# Minibinder mutants against a Campylobacter ABC transporter substrate-binding protein

The target was an ABC transporter substrate-binding protein from Campylobacter.

Target sequence: KSYEAAGGGTYFDYEIKLSGGANAANFGGFRILNKEEILAQNPDVILFSNFDELTPQDFFNDKILKNVKAVKQKAVYKMPLGGDMWEPPTGESHLGWAWFSVLFSGQAHINLKDEMKKSYKLLYDYDLSGDEIAQILRFDLNGESKFYELFR

Starting binder: MEIKEGMTRKELIEEIKNSDDFKNWIKEIKDHARSKSKGKKDAGFVNIPDEVIEELAEFFLRFRGLD

All structures and binding outcomes here were computed, and none was measured.

## Gln28, Ile52, Arg56 and Ile63

The first mutant had glutamine in place of the binder's Glu28, isoleucine in place of Val52 and Phe63, and arginine in place of Leu56. On the target, Glu28 had touched Tyr11 and Pro89, Val52 Leu122 and Leu123, and Leu56 His94, while Phe63 had filled a pocket of Leu18, Ser19, Trp97, Ala98, Ser101 and Ile110. The combination was predicted to weaken binding greatly. No reliable pose emerged, and no single mutation could be blamed. The starting binder remained the template, the design on which the next mutant was built.

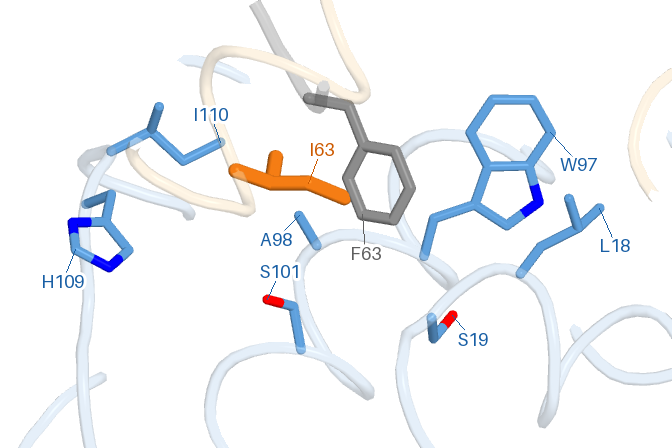
Isoleucine in place of Phe63 near target Leu18, Trp97 and Ile110, with the old side chain gray, the new one orange and target residues blue. The close-ups each come from a single predicted structure, whose polar contacts are dashed; only those that persist from model to model count as bonds in the text.

## Gln45 and Val59

Glutamine went in place of Phe45, which had rested on the target's Gly91 and Leu123, and valine in place of Phe59, which had packed against its His94, Trp97, Ala98, Ile110 and Glu115. This pair was predicted to weaken binding sharply. The placement was uncertain, perhaps because two aromatic contacts went at once.

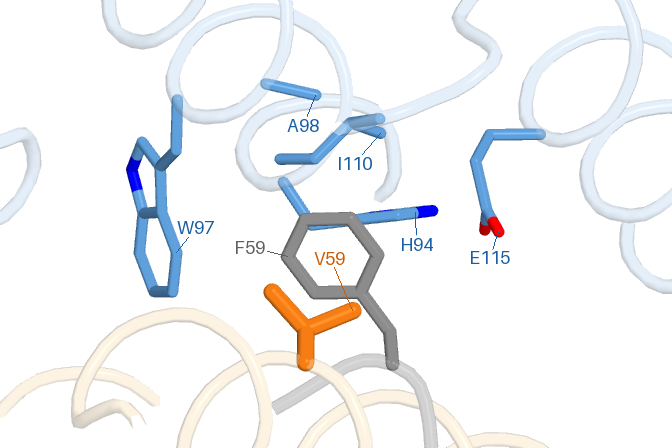
Valine in place of Phe59, with target His94, Trp97 and Ile110.

## His59

The only mutation was histidine in place of Phe59, whose ring had lain between the target's His94, Trp97 and Ile110. It was predicted to weaken binding severely, leaving no dependable pose. A smaller, polar ring probably suited this largely nonpolar site poorly.

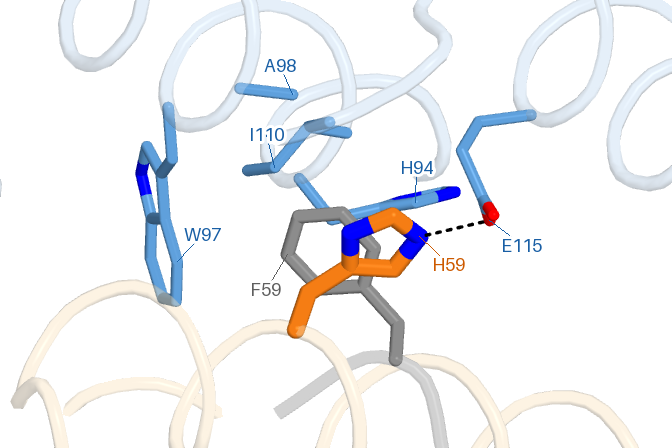
Histidine in place of Phe59, with target His94, Trp97 and Ala98.

## Asp63

Aspartate was put in place of Phe63, the occupant of the target's pocket around Leu18, Trp97 and Ile110. Binding was predicted to weaken greatly. The complex could not be modelled reliably; aspartate would probably underfill the pocket and bury a charge.

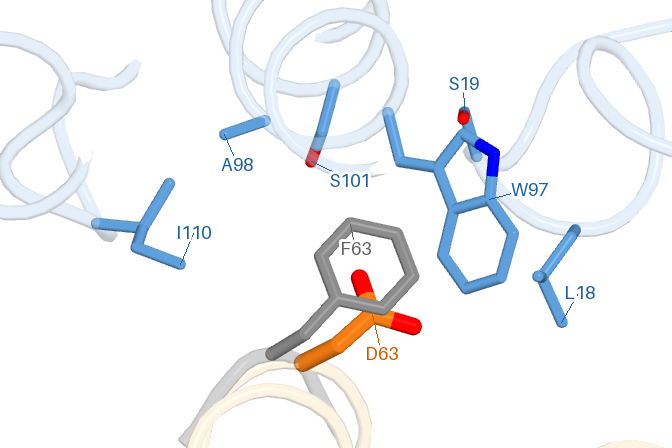
Aspartate in place of Phe63, laid onto the template's pose beside target Leu18, Trp97 and Ile110.

## Asp28, Met29, Trp62 and Tyr63

This mutant had aspartate in place of Glu28 and methionine in place of Ile29, both former neighbours of target Pro89. It also had tryptophan in place of Arg62, which had formed a salt bridge with target Glu115, and tyrosine in place of the pocket residue Phe63. Together they were predicted to weaken binding drastically. Without a trustworthy pose, the lost salt bridge and tyrosine's added hydroxyl were only possible causes.

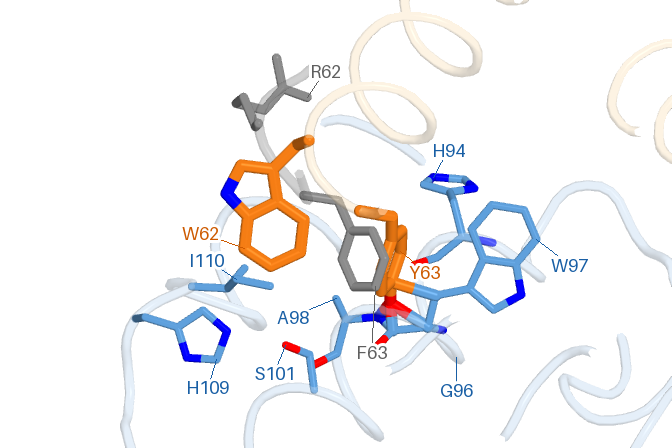
Tyrosine in place of Phe63 and tryptophan in place of Arg62, with target Trp97, Ser101 and Ile110.

## Glu29 and Val59

Glutamate in place of Ile29, which had touched target Pro89, accompanied valine in place of Phe59, which had contacted target His94 and Trp97. The mutant was predicted to weaken binding heavily and had no clear placement. Both mutations removed nonpolar surface, so either could have contributed.

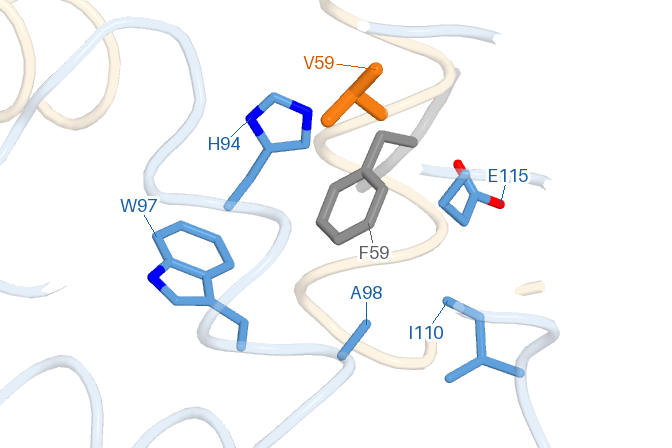
Valine in place of Phe59, laid onto the template's pose beside target His94, Trp97 and Ile110.

## Phe29 and Asn62

Phenylalanine went in place of Ile29, beside target Pro89, and asparagine in place of Arg62, the partner of target Glu115. These mutations were predicted to weaken binding greatly. No convincing complex formed in the model, possibly through crowding at Pro89 or loss of the charge pair.

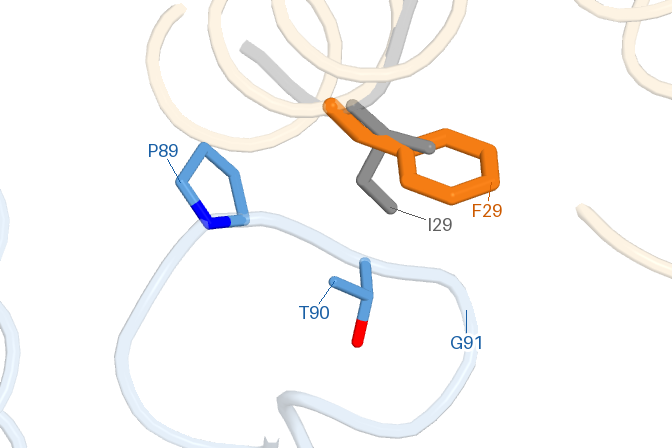
Phenylalanine in place of Ile29, with target Pro89, Thr90 and Gly91.

## Thr28 and Leu59

Threonine was placed at Glu28, which had leaned on target Tyr11 and Pro89, and leucine in place of Phe59, next to target His94 and Trp97. Predicted binding weakened sharply, and the pose was unresolved. Leucine may have lacked the necessary flat surface, although threonine's share was unknown.

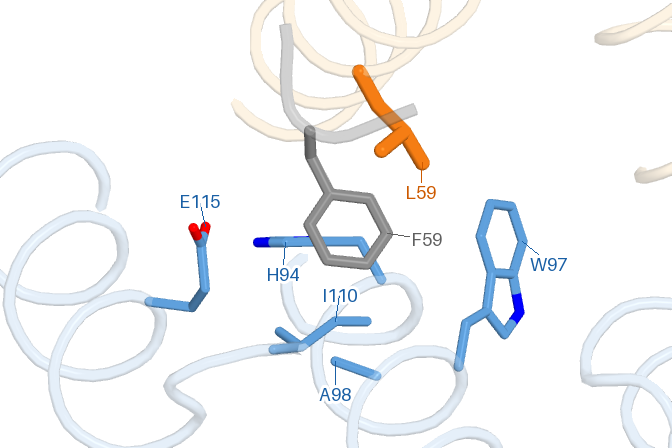
Leucine in place of Phe59, with target His94, Trp97 and Ile110.

## Thr63

Threonine alone went in place of Phe63, which had spanned the target's pocket from Leu18 to Ile110. It was predicted to weaken binding severely, with no credible pose. Since threonine is neutral, lost nonpolar bulk probably mattered here even without a buried charge.

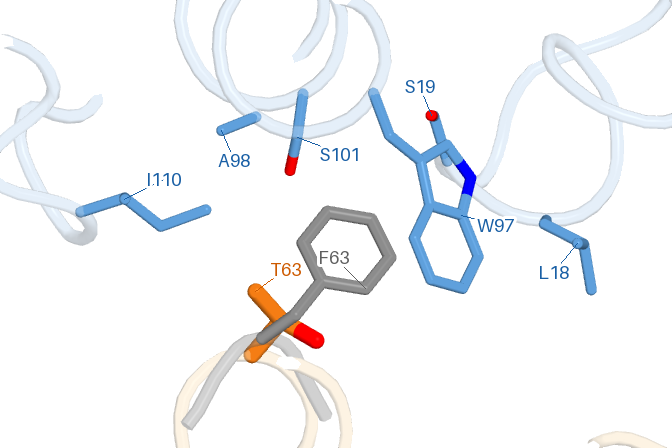
Threonine in place of Phe63, with target Leu18, Trp97 and Ile110.

## Gln45 and Tyr62

This mutant combined glutamine in place of Phe45, which had covered target Gly91 and Leu123, with tyrosine in place of Arg62, which had paired with target Glu115. The two were predicted to weaken binding greatly. The pose was too uncertain to separate lost packing from the lost salt bridge.

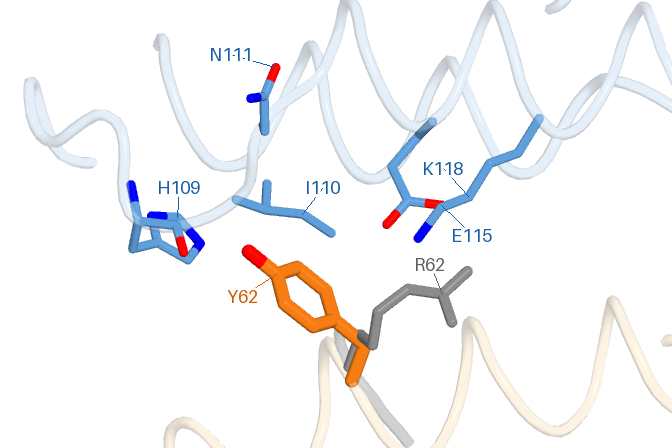
Tyrosine in place of Arg62, laid onto the template's pose beside target Glu115 and Lys118.

## Met45

Methionine was introduced in place of Phe45, in the binder's third helix, which had touched target Gly91 and Leu123. The mutation was predicted to strengthen binding, and this mutant became the template. Met45 kept only the Gly91 contact, so the contacts did not explain the gain. A flexible nonpolar chain may simply have fitted more easily.

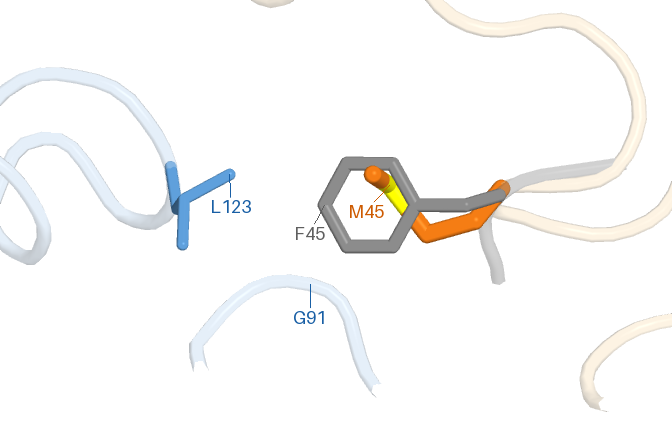
Methionine in place of Phe45, with target Gly91 and Leu123.

## Leu59 and Asn63

Leucine went in place of Phe59 and asparagine in place of Phe63; both rings had packed against target Trp97, Ala98 and Ile110. The pair was predicted to weaken binding drastically. No reliable placement was found, probably because the shared nonpolar patch lost both rings.

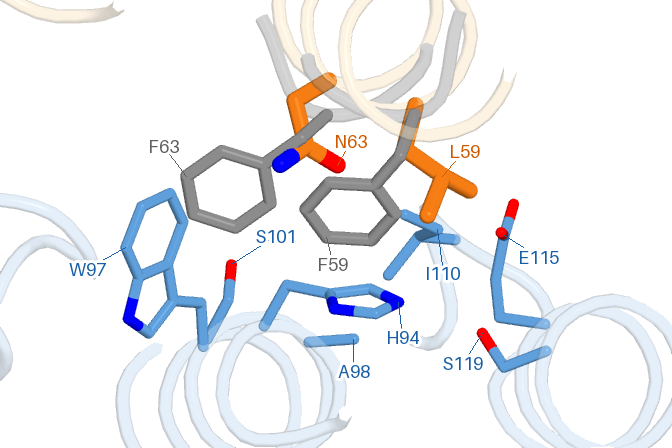
Leucine in place of Phe59 and asparagine in place of Phe63, laid onto the template's pose beside target Trp97, Ala98 and Ile110.

## Thr60 and Gly62

The mutations were threonine in place of Phe60, which had touched target Trp97, and glycine in place of Arg62, which had bridged to target Glu115. Binding was predicted to weaken greatly, and the pose was in doubt. Besides the lost contacts, both residues may have destabilized the binder's fourth helix.

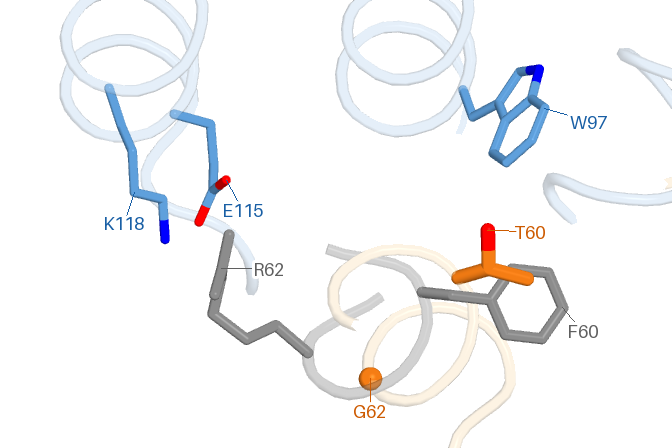
Threonine in place of Phe60 and glycine in place of Arg62, with target Trp97, Glu115 and Lys118.

## Phe56 and Leu60

Phenylalanine went in place of Leu56, beside target His94, and leucine in place of Phe60, beside target Trp97. This exchange was predicted to strengthen binding and was carried into the template. Phe56 reached Gly91 as well as His94, while Leu60 still touched Trp97. The binder's Trp25 regained a hydrogen bond to target Tyr11, though Phe63 lost contact with target Leu18. Wider coverage by Phe56 may have helped, but neither mutation was tested alone.

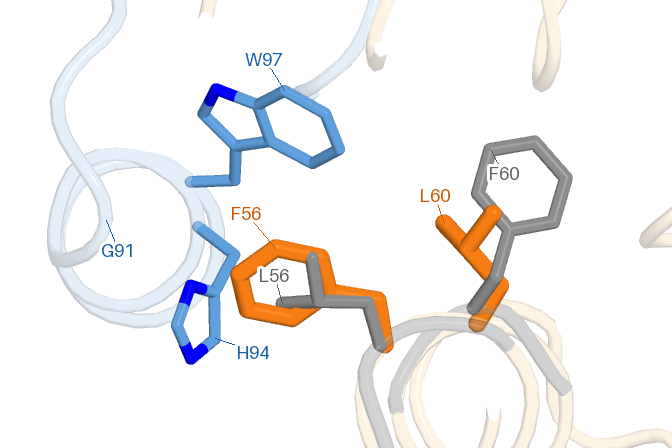
Phenylalanine in place of Leu56 and leucine in place of Phe60, with target Gly91, His94 and Trp97.

## Phe32 and Arg36

In the binder's second helix, phenylalanine went in place of His32, which had touched target Pro88 and Pro89, and arginine in place of Lys36, which had paired with target Asp84. The mutant was predicted to strengthen binding and became the template. Phe32 added target Met85 and Thr90 to the proline contacts, and Arg36 preserved the salt bridge. Broader nonpolar packing on this loop was a plausible reason, although arginine may also have contributed.

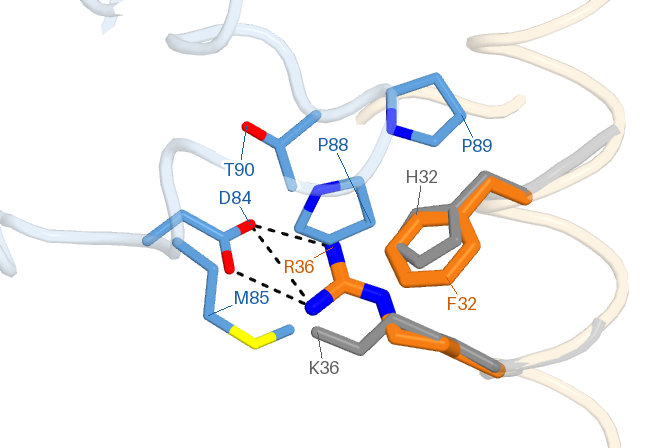
Phenylalanine in place of His32 and arginine in place of Lys36, with target Asp84, Pro88 and Pro89.

## Gly37, Leu44, His55 and Trp60

Glycine went in place of Ser37 and leucine in place of Gly44, neither of which had made steady target contacts. Histidine went in place of Glu55, which had touched target Leu122 and lain near the like-charged Glu115, and tryptophan in place of Leu60, against target Trp97. The set was predicted to strengthen binding, and all four entered the template.

His55 packed against target Lys118, Ser119 and Leu122 and hydrogen-bonded to Ser119. Trp60 stayed on Trp97, Leu44 grazed target Leu123, and Gly37 remained clear. The binder's Lys41 gained contacts with the target's Gly83 backbone and Asp84, and Arg62 now packed against Glu115, while Phe32 lost Met85. Replacing repulsion with a hydrogen bond probably helped, but the credit could not be divided.

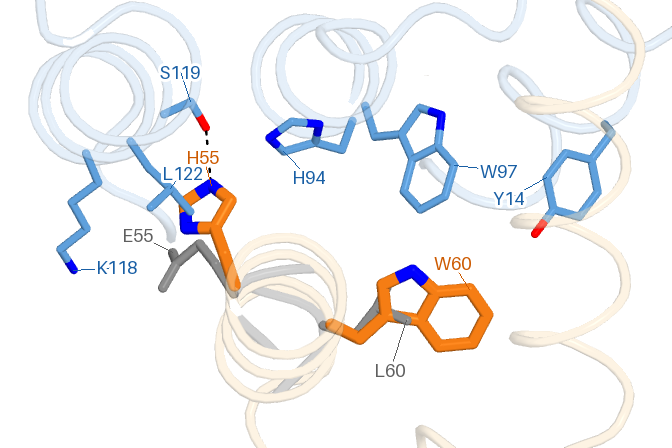
Histidine in place of Glu55 and tryptophan in place of Leu60, with target Trp97, Ser119 and Leu122.

## Gln32 and His44

Glutamine was put in place of Phe32, which had covered target Pro88, Pro89 and Thr90, and histidine in place of Leu44, which had brushed target Leu123. The pair was predicted to weaken binding, so the template stood. Gln32 retained only Pro89, and His44 still just skimmed Leu123. The binder's Ile29 gained target Thr90, but Met45, Arg62 and Phe63 each lost a packing contact. Reduced coverage of the loop seemed the likelier cause.

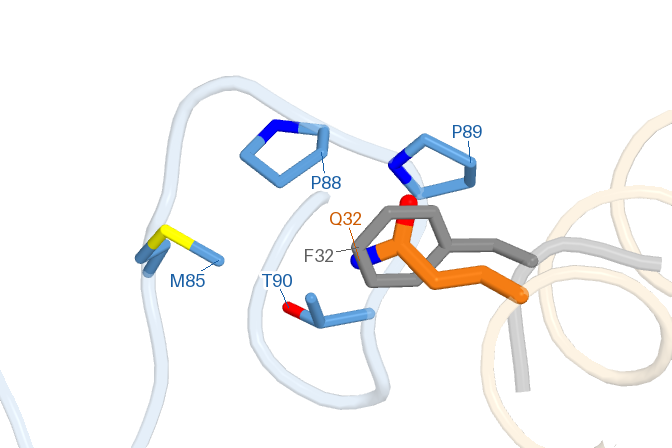
Glutamine in place of Phe32, with target Pro88, Pro89 and Thr90.

## Ala64

Alanine went in place of Arg64, which had made only glancing contact with target Leu18. Predicted binding was essentially unchanged, and the template was kept. Ala64 had no steady contact, suggesting that this position contributed little.

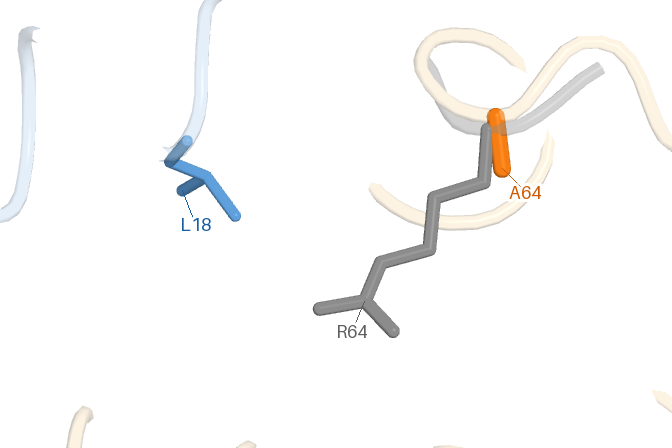
Alanine in place of Arg64, with target Leu18.

## The final design and the target's preferences

The best design carried Phe32, Arg36, Gly37, Leu44, Met45, His55, Phe56 and Trp60. It was predicted to bind far more strongly than the starting binder, with a confidently modelled interface.

Final binder: MEIKEGMTRKELIEEIKNSDDFKNWIKEIKDFARSRGKGKKDALMVNIPDEVIEHFAEFWLRFRGLD

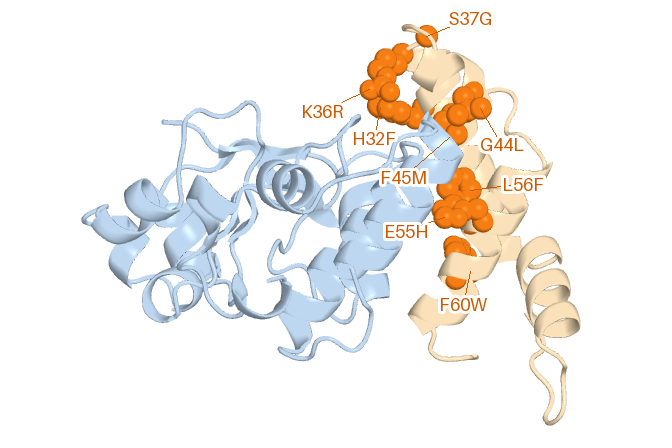
The final complex, with the target pale blue, the binder pale orange and side chains that differ from the start as orange spheres.

Above all, the predictions favored keeping the binder's Phe59 and Phe63 against the target's Trp97, Ala98 and Ile110. Smaller polar or charged replacements were very costly even alone. Large nonpolar residues at 56 and 60 flanked this core, along with Trp25. The target's loop around Pro88 and Pro89 favored phenylalanine at binder position 32, and its Gly91 suited methionine at 45.

At the edges, the favored designs set Arg36 and Lys41 against target Asp84, Arg62 against Glu115, and histidine at 55 against Ser119, though these were never tested singly. The predictions argued against shrinking the core rings, adding polarity to the packed patches, or leaving an acidic side chain near the target's Glu115.